The binder covers a mostly helical patch on a phosphopantetheine binding protein from the Terrabacteria group. Hydrophobic side chains lie exposed there, alongside acidic and polar ones. The binder is a nanobody (VHH) that reaches this surface with its CDR loops and part of its framework.

Target sequence: MRDQTVVDVVFEEWRSALGAEHPAEDDDFFAAGGDSQLALQMVSRIERRLDIRFPLEVLFIEGTLGSVLNACEERVSA

Starting binder sequence: QVQLVESGGGLVQAGGSLRLSCAASGSIGRILFMGWYRQAPGKQRELVAAILFDGSIIYADSVKGRFTLSRDNAKNTVYLQMNSLKPEDTAVYYCNVIALHRYWGQGTQVTVSS

Structure prediction before any mutation:
């Protein structure tokens, strides 16, 4: 079961970065039209809103909305 | 007109070595991530090794101690030295670079016979 605060923040910022109306967890940031400038901006906003340090390599290595959610949940719990 | 040129694949006996290279050409800009993924038949693509923008290097657990990633900044080229190769290393190896966009190479086959 996902943390609802993490879900709300990450979905909002992902939606804002990509213009996606109904993002799914298996959506890939770069395949959905993202670029590195959008990625860094999105990550910066997520870090501020959740008060975490996001592991940027997750976005480069895995790149999916689900992977971003998982990483954020781990960092909020730490 | 960014192109990734991969080379160095081939057929080798178990215990042998290969060196892959990937050169990025064109106006690619600042590179944030550069490295290698691999995909074996019927399996999902997996990270092998990559260099991040801060100079840190990540290796998959299955290749640590056997593979070494290095970079020639003057040529925008990364090298993957693969030693002590095993049949389970058999796959198509793909160069991957993230600058403004994510770029993929065409892939190079590595086949390790027992």

All structures, and all verdicts on whether binding rises, falls or holds, are computed rather than measured. Numbering runs sequentially along each chain, without an antibody scheme. Each candidate is made from, and compared with, the template, meaning the best design so far.

## Candidate 1: L32V

Q: The binder's L32, in CDR1, rests against the target's helical F60. Does L32V make the association less stable?

A: Yes, the predicted association becomes far less stable, and the template stays. No reliable bound arrangement emerges. Valine is shorter than leucine and branches nearer the backbone, so it may cover F60 poorly.

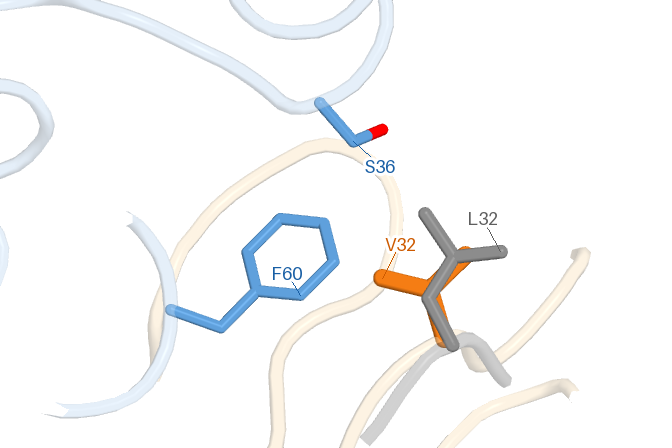
L32V is shown near target S36 and F60, with the old side chain gray, the new one orange and the target's residues blue. These views use one predicted model apiece and draw its polar contacts as dashes; the description keeps to bonds found in a majority of the models.

## Candidate 2: F33V+L52N+R102L

Q: Binder F33 (CDR1) touches target F60 and I61, and binder L52 (CDR2) touches target E57. Binder R102 (CDR3) lies against target F30 and hydrogen-bonds to F60's backbone. Does F33V+L52N+R102L undermine what the template does well?

A: Yes, predicted binding suffers badly. The complex is too uncertain to read contacts from. Reduced hydrophobic bulk and the loss of a hydrogen-bond donor could both contribute.

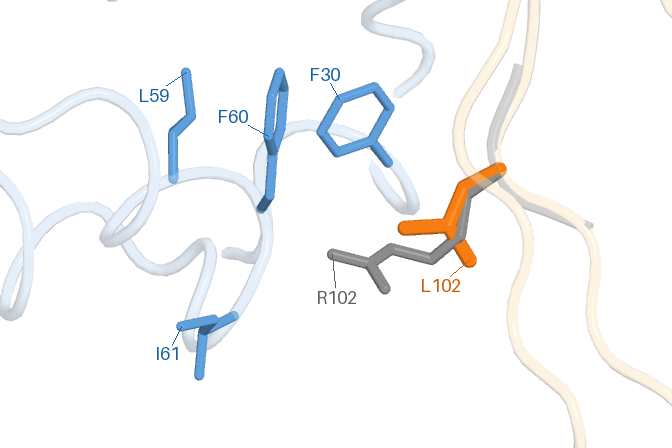
R102L is overlaid on the template's pose near target F30, F60 and I61.

## Candidate 3: L100K+R102L

Q: Binder L100, in CDR3, touches the target's loop residue D35 and helical Q37, and its backbone hydrogen-bonds to that of target S36. Binder R102 meets target F30 and F60. Does binding survive L100K+R102L intact?

A: No, it is predicted to weaken sharply. The binder finds no convincing position, so any attraction between lysine and target D35 seems insufficient to offset the pair's costs.

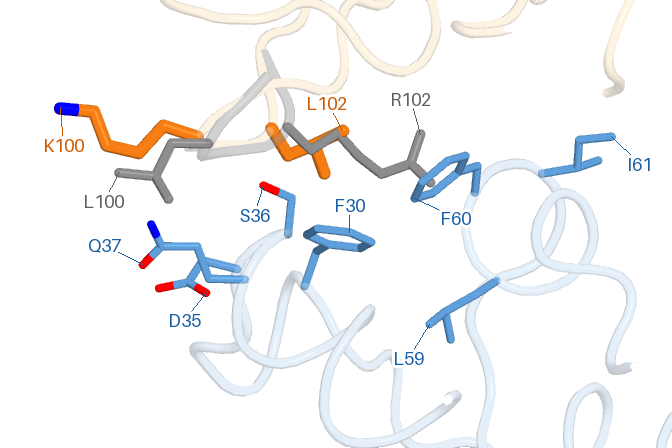
L100K+R102L is overlaid on the template's pose near target F30, D35, Q37 and F60.

## Candidate 4: L32V+F33S+R102I

Q: Binder L32, F33 and R102 all contact target F60, with F33 also reaching target I61 and R102 target F30. Does L32V+F33S+R102I destabilize the association?

A: Yes, the modelled association is much less stable, with no dependable geometry. L32V is already costly alone, and the other substitutions may strip further cover from F60.

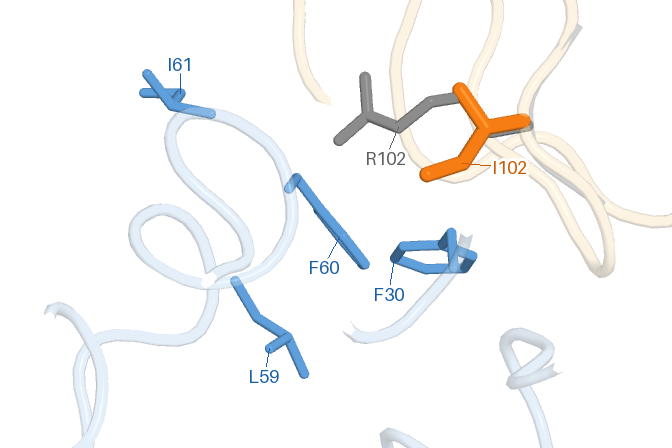
R102I is placed on the template's pose beside target F30, F60 and I61.

## Candidate 5: L32M+L100H

Q: Binder L32 sits on target F60, while binder L100 lies along target D35, S36 and Q37. Does L32M+L100H undercut the template's strengths?

A: Yes, computed binding falls steeply. No clear complex forms to show whether the flexible methionine, the more polar histidine or both are responsible.

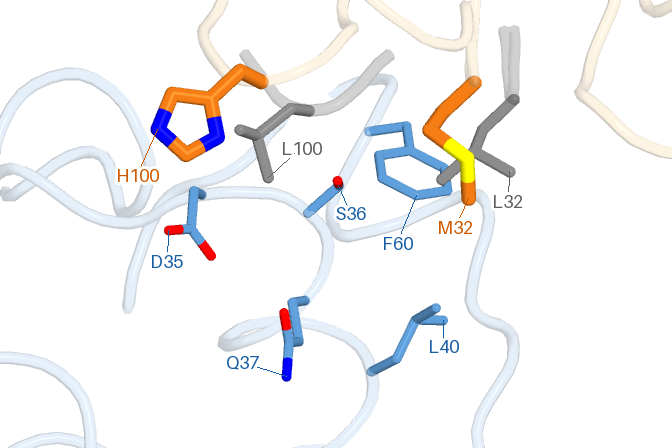
L32M+L100H appears with target D35, S36, Q37, L40 and F60.

## Candidate 6: F33P+L100T

Q: Binder F33 covers target F60 and I61, and binder L100 meets target D35 through Q37. Does binding come through F33P+L100T intact?

A: No, it is expected to weaken greatly, and the binder's placement is unresolved. Proline may distort CDR1, while threonine offers less reach than leucine.

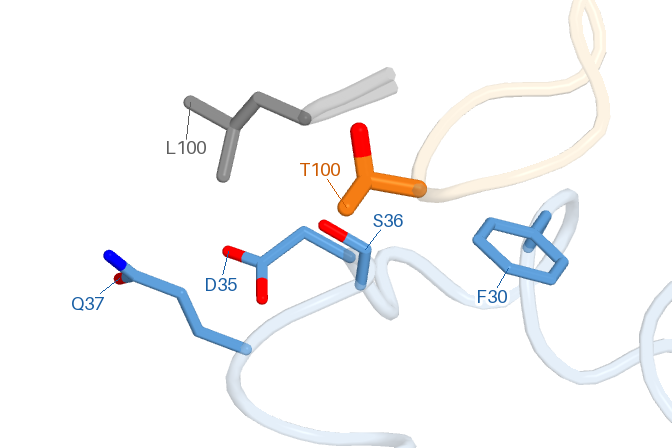
L100T is superimposed on the template's pose near target D35, S36 and Q37.

## Candidate 7: L32Y+F53D+R102K

Q: Binder L32 touches target F60, and binder F53 (CDR2) touches target L56 and F60. Binder R102 contacts target F30 and F60's backbone. Does L32Y+F53D+R102K make the association less stable?

A: No, the predicted association becomes more stable, and this candidate becomes the template. Y32 spans target S36, L40 and F60. D53 makes no lasting contact, and K102 keeps F30 but lacks the bond to F60. The binder's framework Y37 also loses its hydrogen bonds to the backbone of target F60 and I61. Tyrosine's broader coverage plausibly outweighs these losses, though no substitution is isolated here.

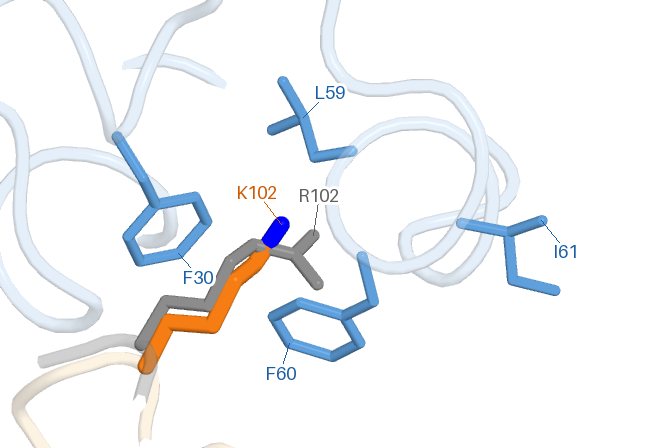
R102K appears with target F30, L59, F60 and I61.

## Candidate 8: Y32N+A99S+L100N

Q: Binder Y32 contacts target S36, L40 and F60. In CDR3, the backbones of A99 and L100 hydrogen-bond to target S36, and L100 touches target D35 and Q37. Does Y32N+A99S+L100N undermine the template?

A: Yes, predicted binding is far weaker, with no trustworthy bound structure. Small polar side chains probably cannot replace the packing of tyrosine and leucine.

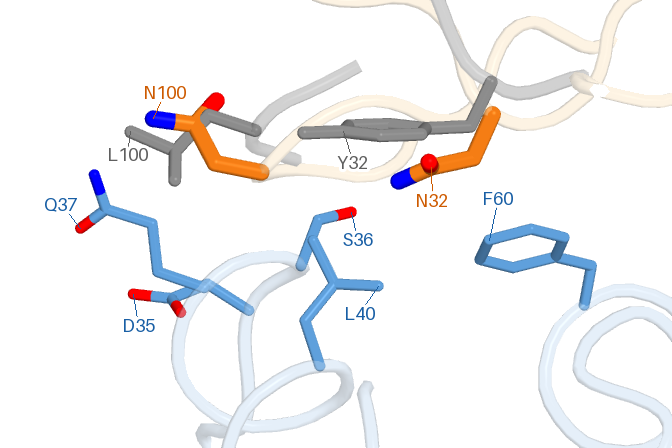
Y32N+L100N is overlaid on the template's pose near target D35, S36, L40 and F60.

## Candidate 9: F33S+L100F+K102R

Q: Binder F33 touches target F60 and I61, binder L100 meets target D35 through Q37, and binder K102 touches target F30. Does binding survive F33S+L100F+K102R intact?

A: No, modelled binding weakens greatly. S33 only grazes F60 and I61, and F100 loses Q37. R102 gains a salt bridge to target D28 and a hydrogen bond to F60's backbone, but these apparently cannot repay the lost packing.

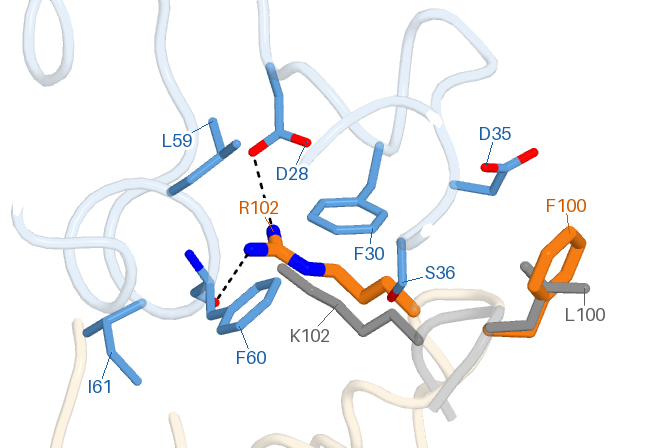
L100F+K102R appears with target D28, F30, D35, S36 and F60.

## Candidate 10: Y32F+F33M+A99F

Q: Binder Y32 and F33 together cover target S36, L40, F60 and I61, while binder A99's backbone bonds to S36. Does Y32F+F33M+A99F make the association less stable?

A: Yes, computed stability drops sharply. Yet the substituted positions keep their partners, and hydrogen bonds appear from binder L100 to target S36 and from binder K102 to target F60. The contacts do not explain this result.

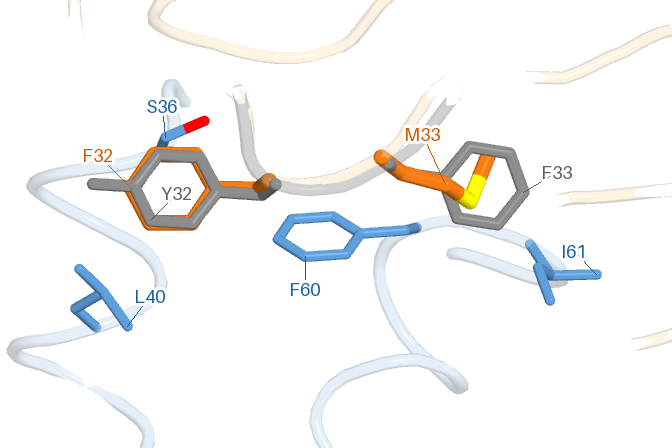
Y32F+F33M is shown beside target S36, L40, F60 and I61.

## Candidate 11: Y32L+K102Q

Q: Binder Y32 lies across target S36, L40 and F60, and binder K102 leans on target F30. Does Y32L+K102Q undermine what the template does well?

A: Yes, expected binding is much poorer, and no settled complex emerges. Leucine is tolerated at position 32 in the starting design, so its shorter reach may matter more with binder F53 gone and position 102 uncharged.

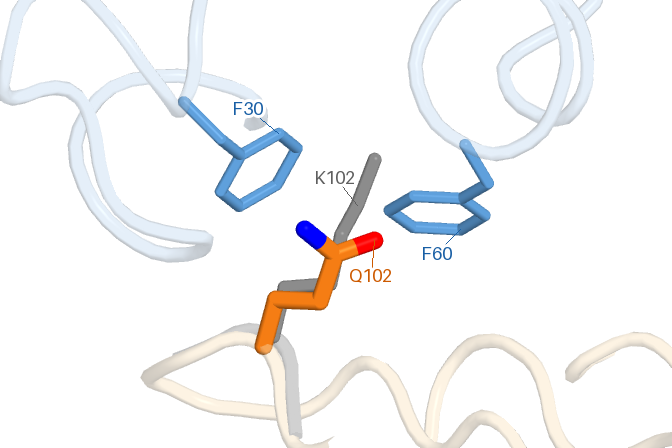
K102Q is placed on the template's pose beside target F30 and F60.

## Candidate 12: F33M

Q: The ring of binder F33 rests on target F60 and I61. Does binding survive F33M intact?

A: Yes, and it is predicted to improve, so F33M joins the template. M33 keeps the same partners. Elsewhere, binder K102 gains a hydrogen bond to target F60's backbone, while binder I98 leaves target F30. Flexible, hydrophobic methionine may let the interface settle more comfortably. Candidate 10's decline therefore likely involves Y32F, A99F or their interplay with M33.

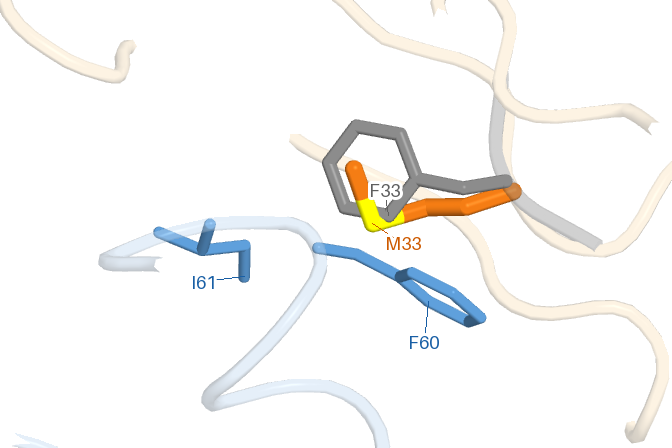
F33M appears with target F60 and I61.

## Candidate 13: I98F+L100F

Q: In CDR3, I98 touches target F60, while L100 touches target D35 and Q37 and bonds to target S36 through its backbone. Does I98F+L100F destabilize the association?

A: Yes, the predicted association is far less stable. The binder cannot be placed reliably, perhaps because the added rings crowd a loop that must approach S36 closely.

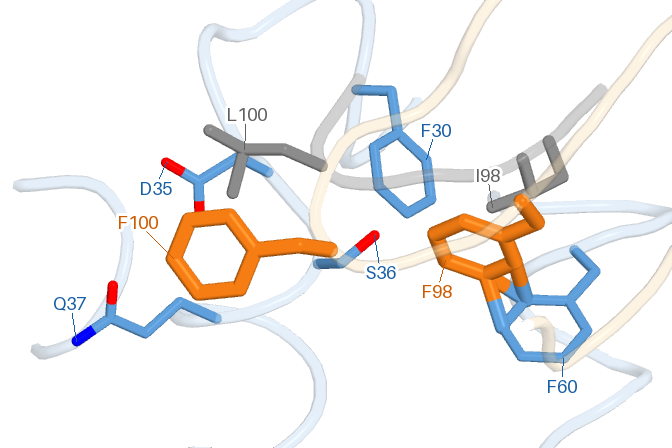
I98F+L100F is shown near target F30, D35, S36, Q37 and F60.

## Candidate 14: L52R+D54T

Q: In CDR2, L52 lies against the target's helical E57, and D54 has no persistent target contact. Does L52R+D54T undermine the template's strengths?

A: No, it builds on them, improving predicted binding, and both substitutions enter the template. R52 forms a salt bridge with target E57 and rests against both E57 and F60, while T54 stays uninvolved. Arginine's long chain and positive tip suit an acid beside an aromatic ring. That is the likelier source of the gain, although neither substitution is tested alone.

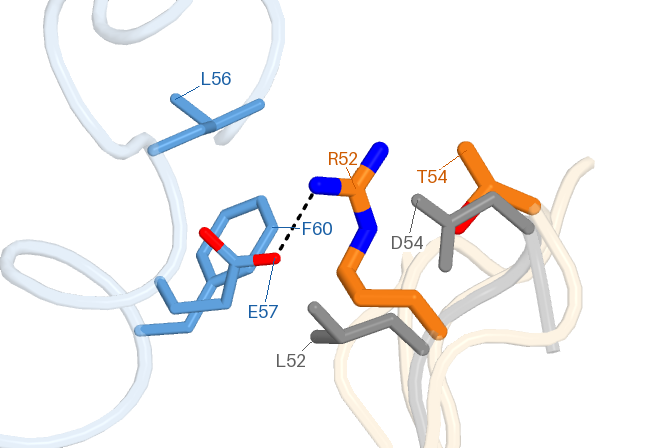
L52R+D54T appears with target L56, E57 and F60.

## Candidate 15: L100V

Q: Binder L100 touches target D35 and Q37 and pairs its backbone with that of target S36. Does binding survive L100V intact?

A: No, modelled binding weakens, so leucine stays. V100 retains the backbone bond but loses D35 and Q37. This suggests that the side chain's reach matters in its own right.

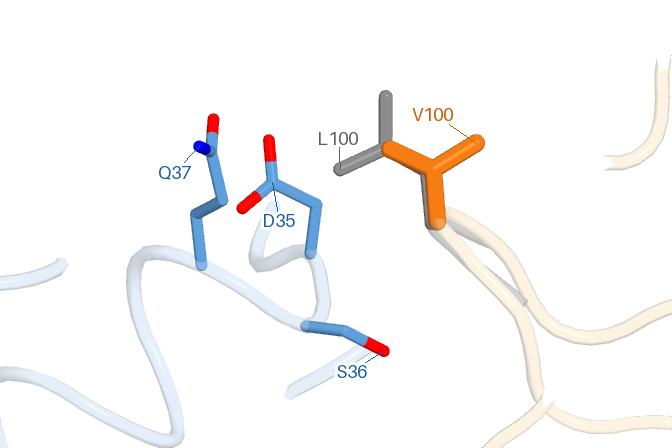
L100V is shown beside target D35, S36 and Q37.

## Candidate 16: R52Y+H101T

Q: Binder R52 pairs with target E57 and touches target F60, while H101 in CDR3 only brushes target D35. Does R52Y+H101T make the association less stable?

A: Yes, computed stability falls greatly, leaving no credible bound arrangement. Tyrosine cannot form the salt bridge. Since earlier templates manage with uncharged leucine, ring bulk or H101T probably contributes too.

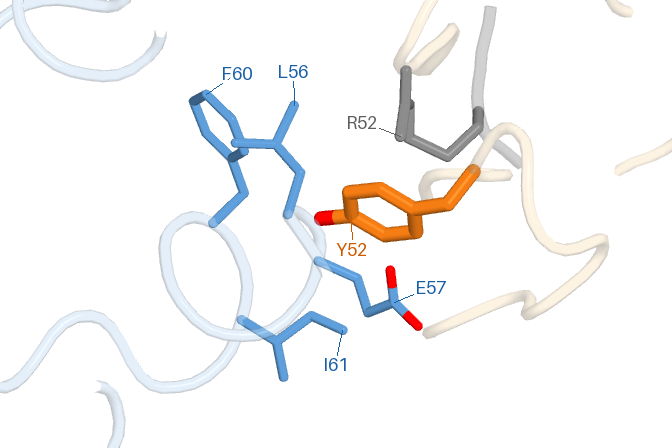
R52Y appears with target L56, E57, F60 and I61.

## Candidate 17: Y32Q

Q: Binder Y32 spans target S36, L40 and F60. Does Y32Q undermine what the template does well?

A: Yes, predicted binding is weaker, so tyrosine stays. Q32 reaches only F60, and binder K102 no longer packs against that residue. Glutamine seems to lack the broad, flat surface needed to bridge this patch.

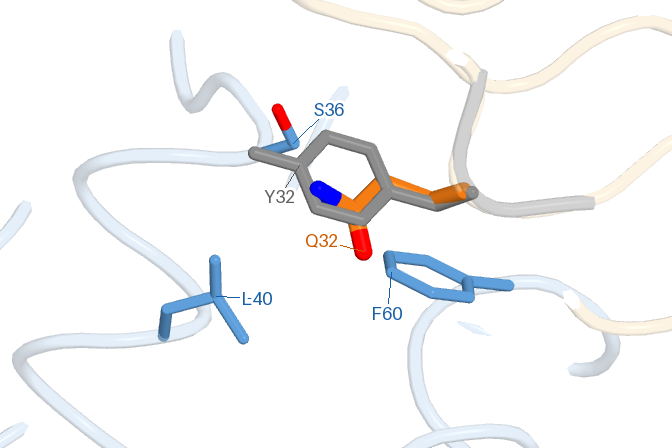
Y32Q is shown near target S36, L40 and F60.

## Candidate 18: Y32H+L100S+H101Q

Q: Binder Y32 covers target S36, L40 and F60, binder L100 meets target D35 through Q37, and binder H101 skims D35. Does binding withstand Y32H+L100S+H101Q?

A: No, it is expected to weaken severely, and the template stands. The contacts are too uncertain to assign, but smaller, more polar side chains at 32 and 100 probably sacrifice packing.

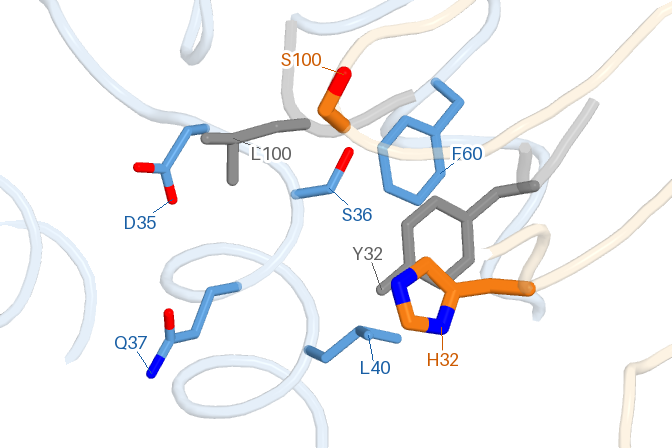
Y32H+L100S appears with target D35, S36, Q37, L40 and F60.

## What this target wants from a binder

The best design is candidate 14, which carries L32Y+F33M+L52R+F53D+D54T+R102K. It is predicted to bind far better than the starting design, and its interface is modelled with confidence.

Final binder sequence: QVQLVESGGGLVQAGGSLRLSCAASGSIGRIYMMGWYRQAPGKQRELVAAIRDTGSIIYADSVKGRFTLSRDNAKNTVYLQMNSLKPEDTAVYYCNVIALHKYWGQGTQVTVSS

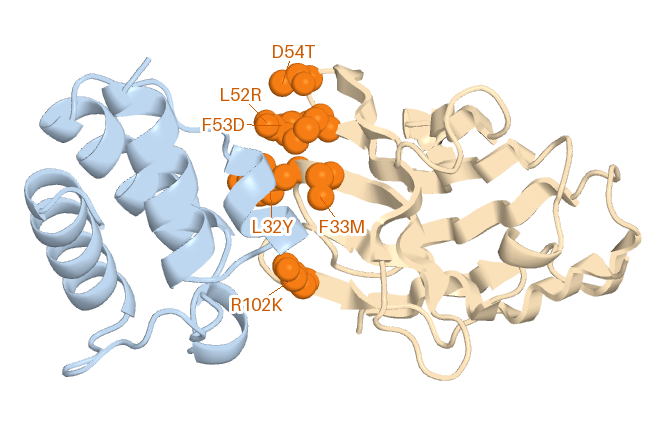
The whole final complex is shown with the target pale blue, the binder pale orange and the side chains that differ from the start as orange spheres.

The predictions favor a binder that surrounds target F60. In CDR1, they favor tyrosine at 32, extending to target S36 and L40, and flexible, hydrophobic methionine at 33, over target F60 and I61. In CDR2, they favor a long, positive arginine at 52 facing target E57. Binder I58 also touches target E57, and framework L47 touches target I61, though neither binder position is varied.

In CDR3, the favored arrangement keeps I98 on target F60 and the backbones of A99 and L100 bonded to target S36, with leucine reaching target D35 and Q37. Binder position 102 appears to suit a long, positive side chain such as lysine, which lies against target F30 and hydrogen-bonds to F60's backbone.

The clearest things to avoid are valine or glutamine at binder position 32 and valine at 100, each of which lowers predicted binding alone. Small residues at 33, tyrosine at 52, aromatic rings at 98 to 100, polar residues at 100 and uncharged residues at 102 are also disfavored, but they appear only in combinations, so their individual costs remain uncertain.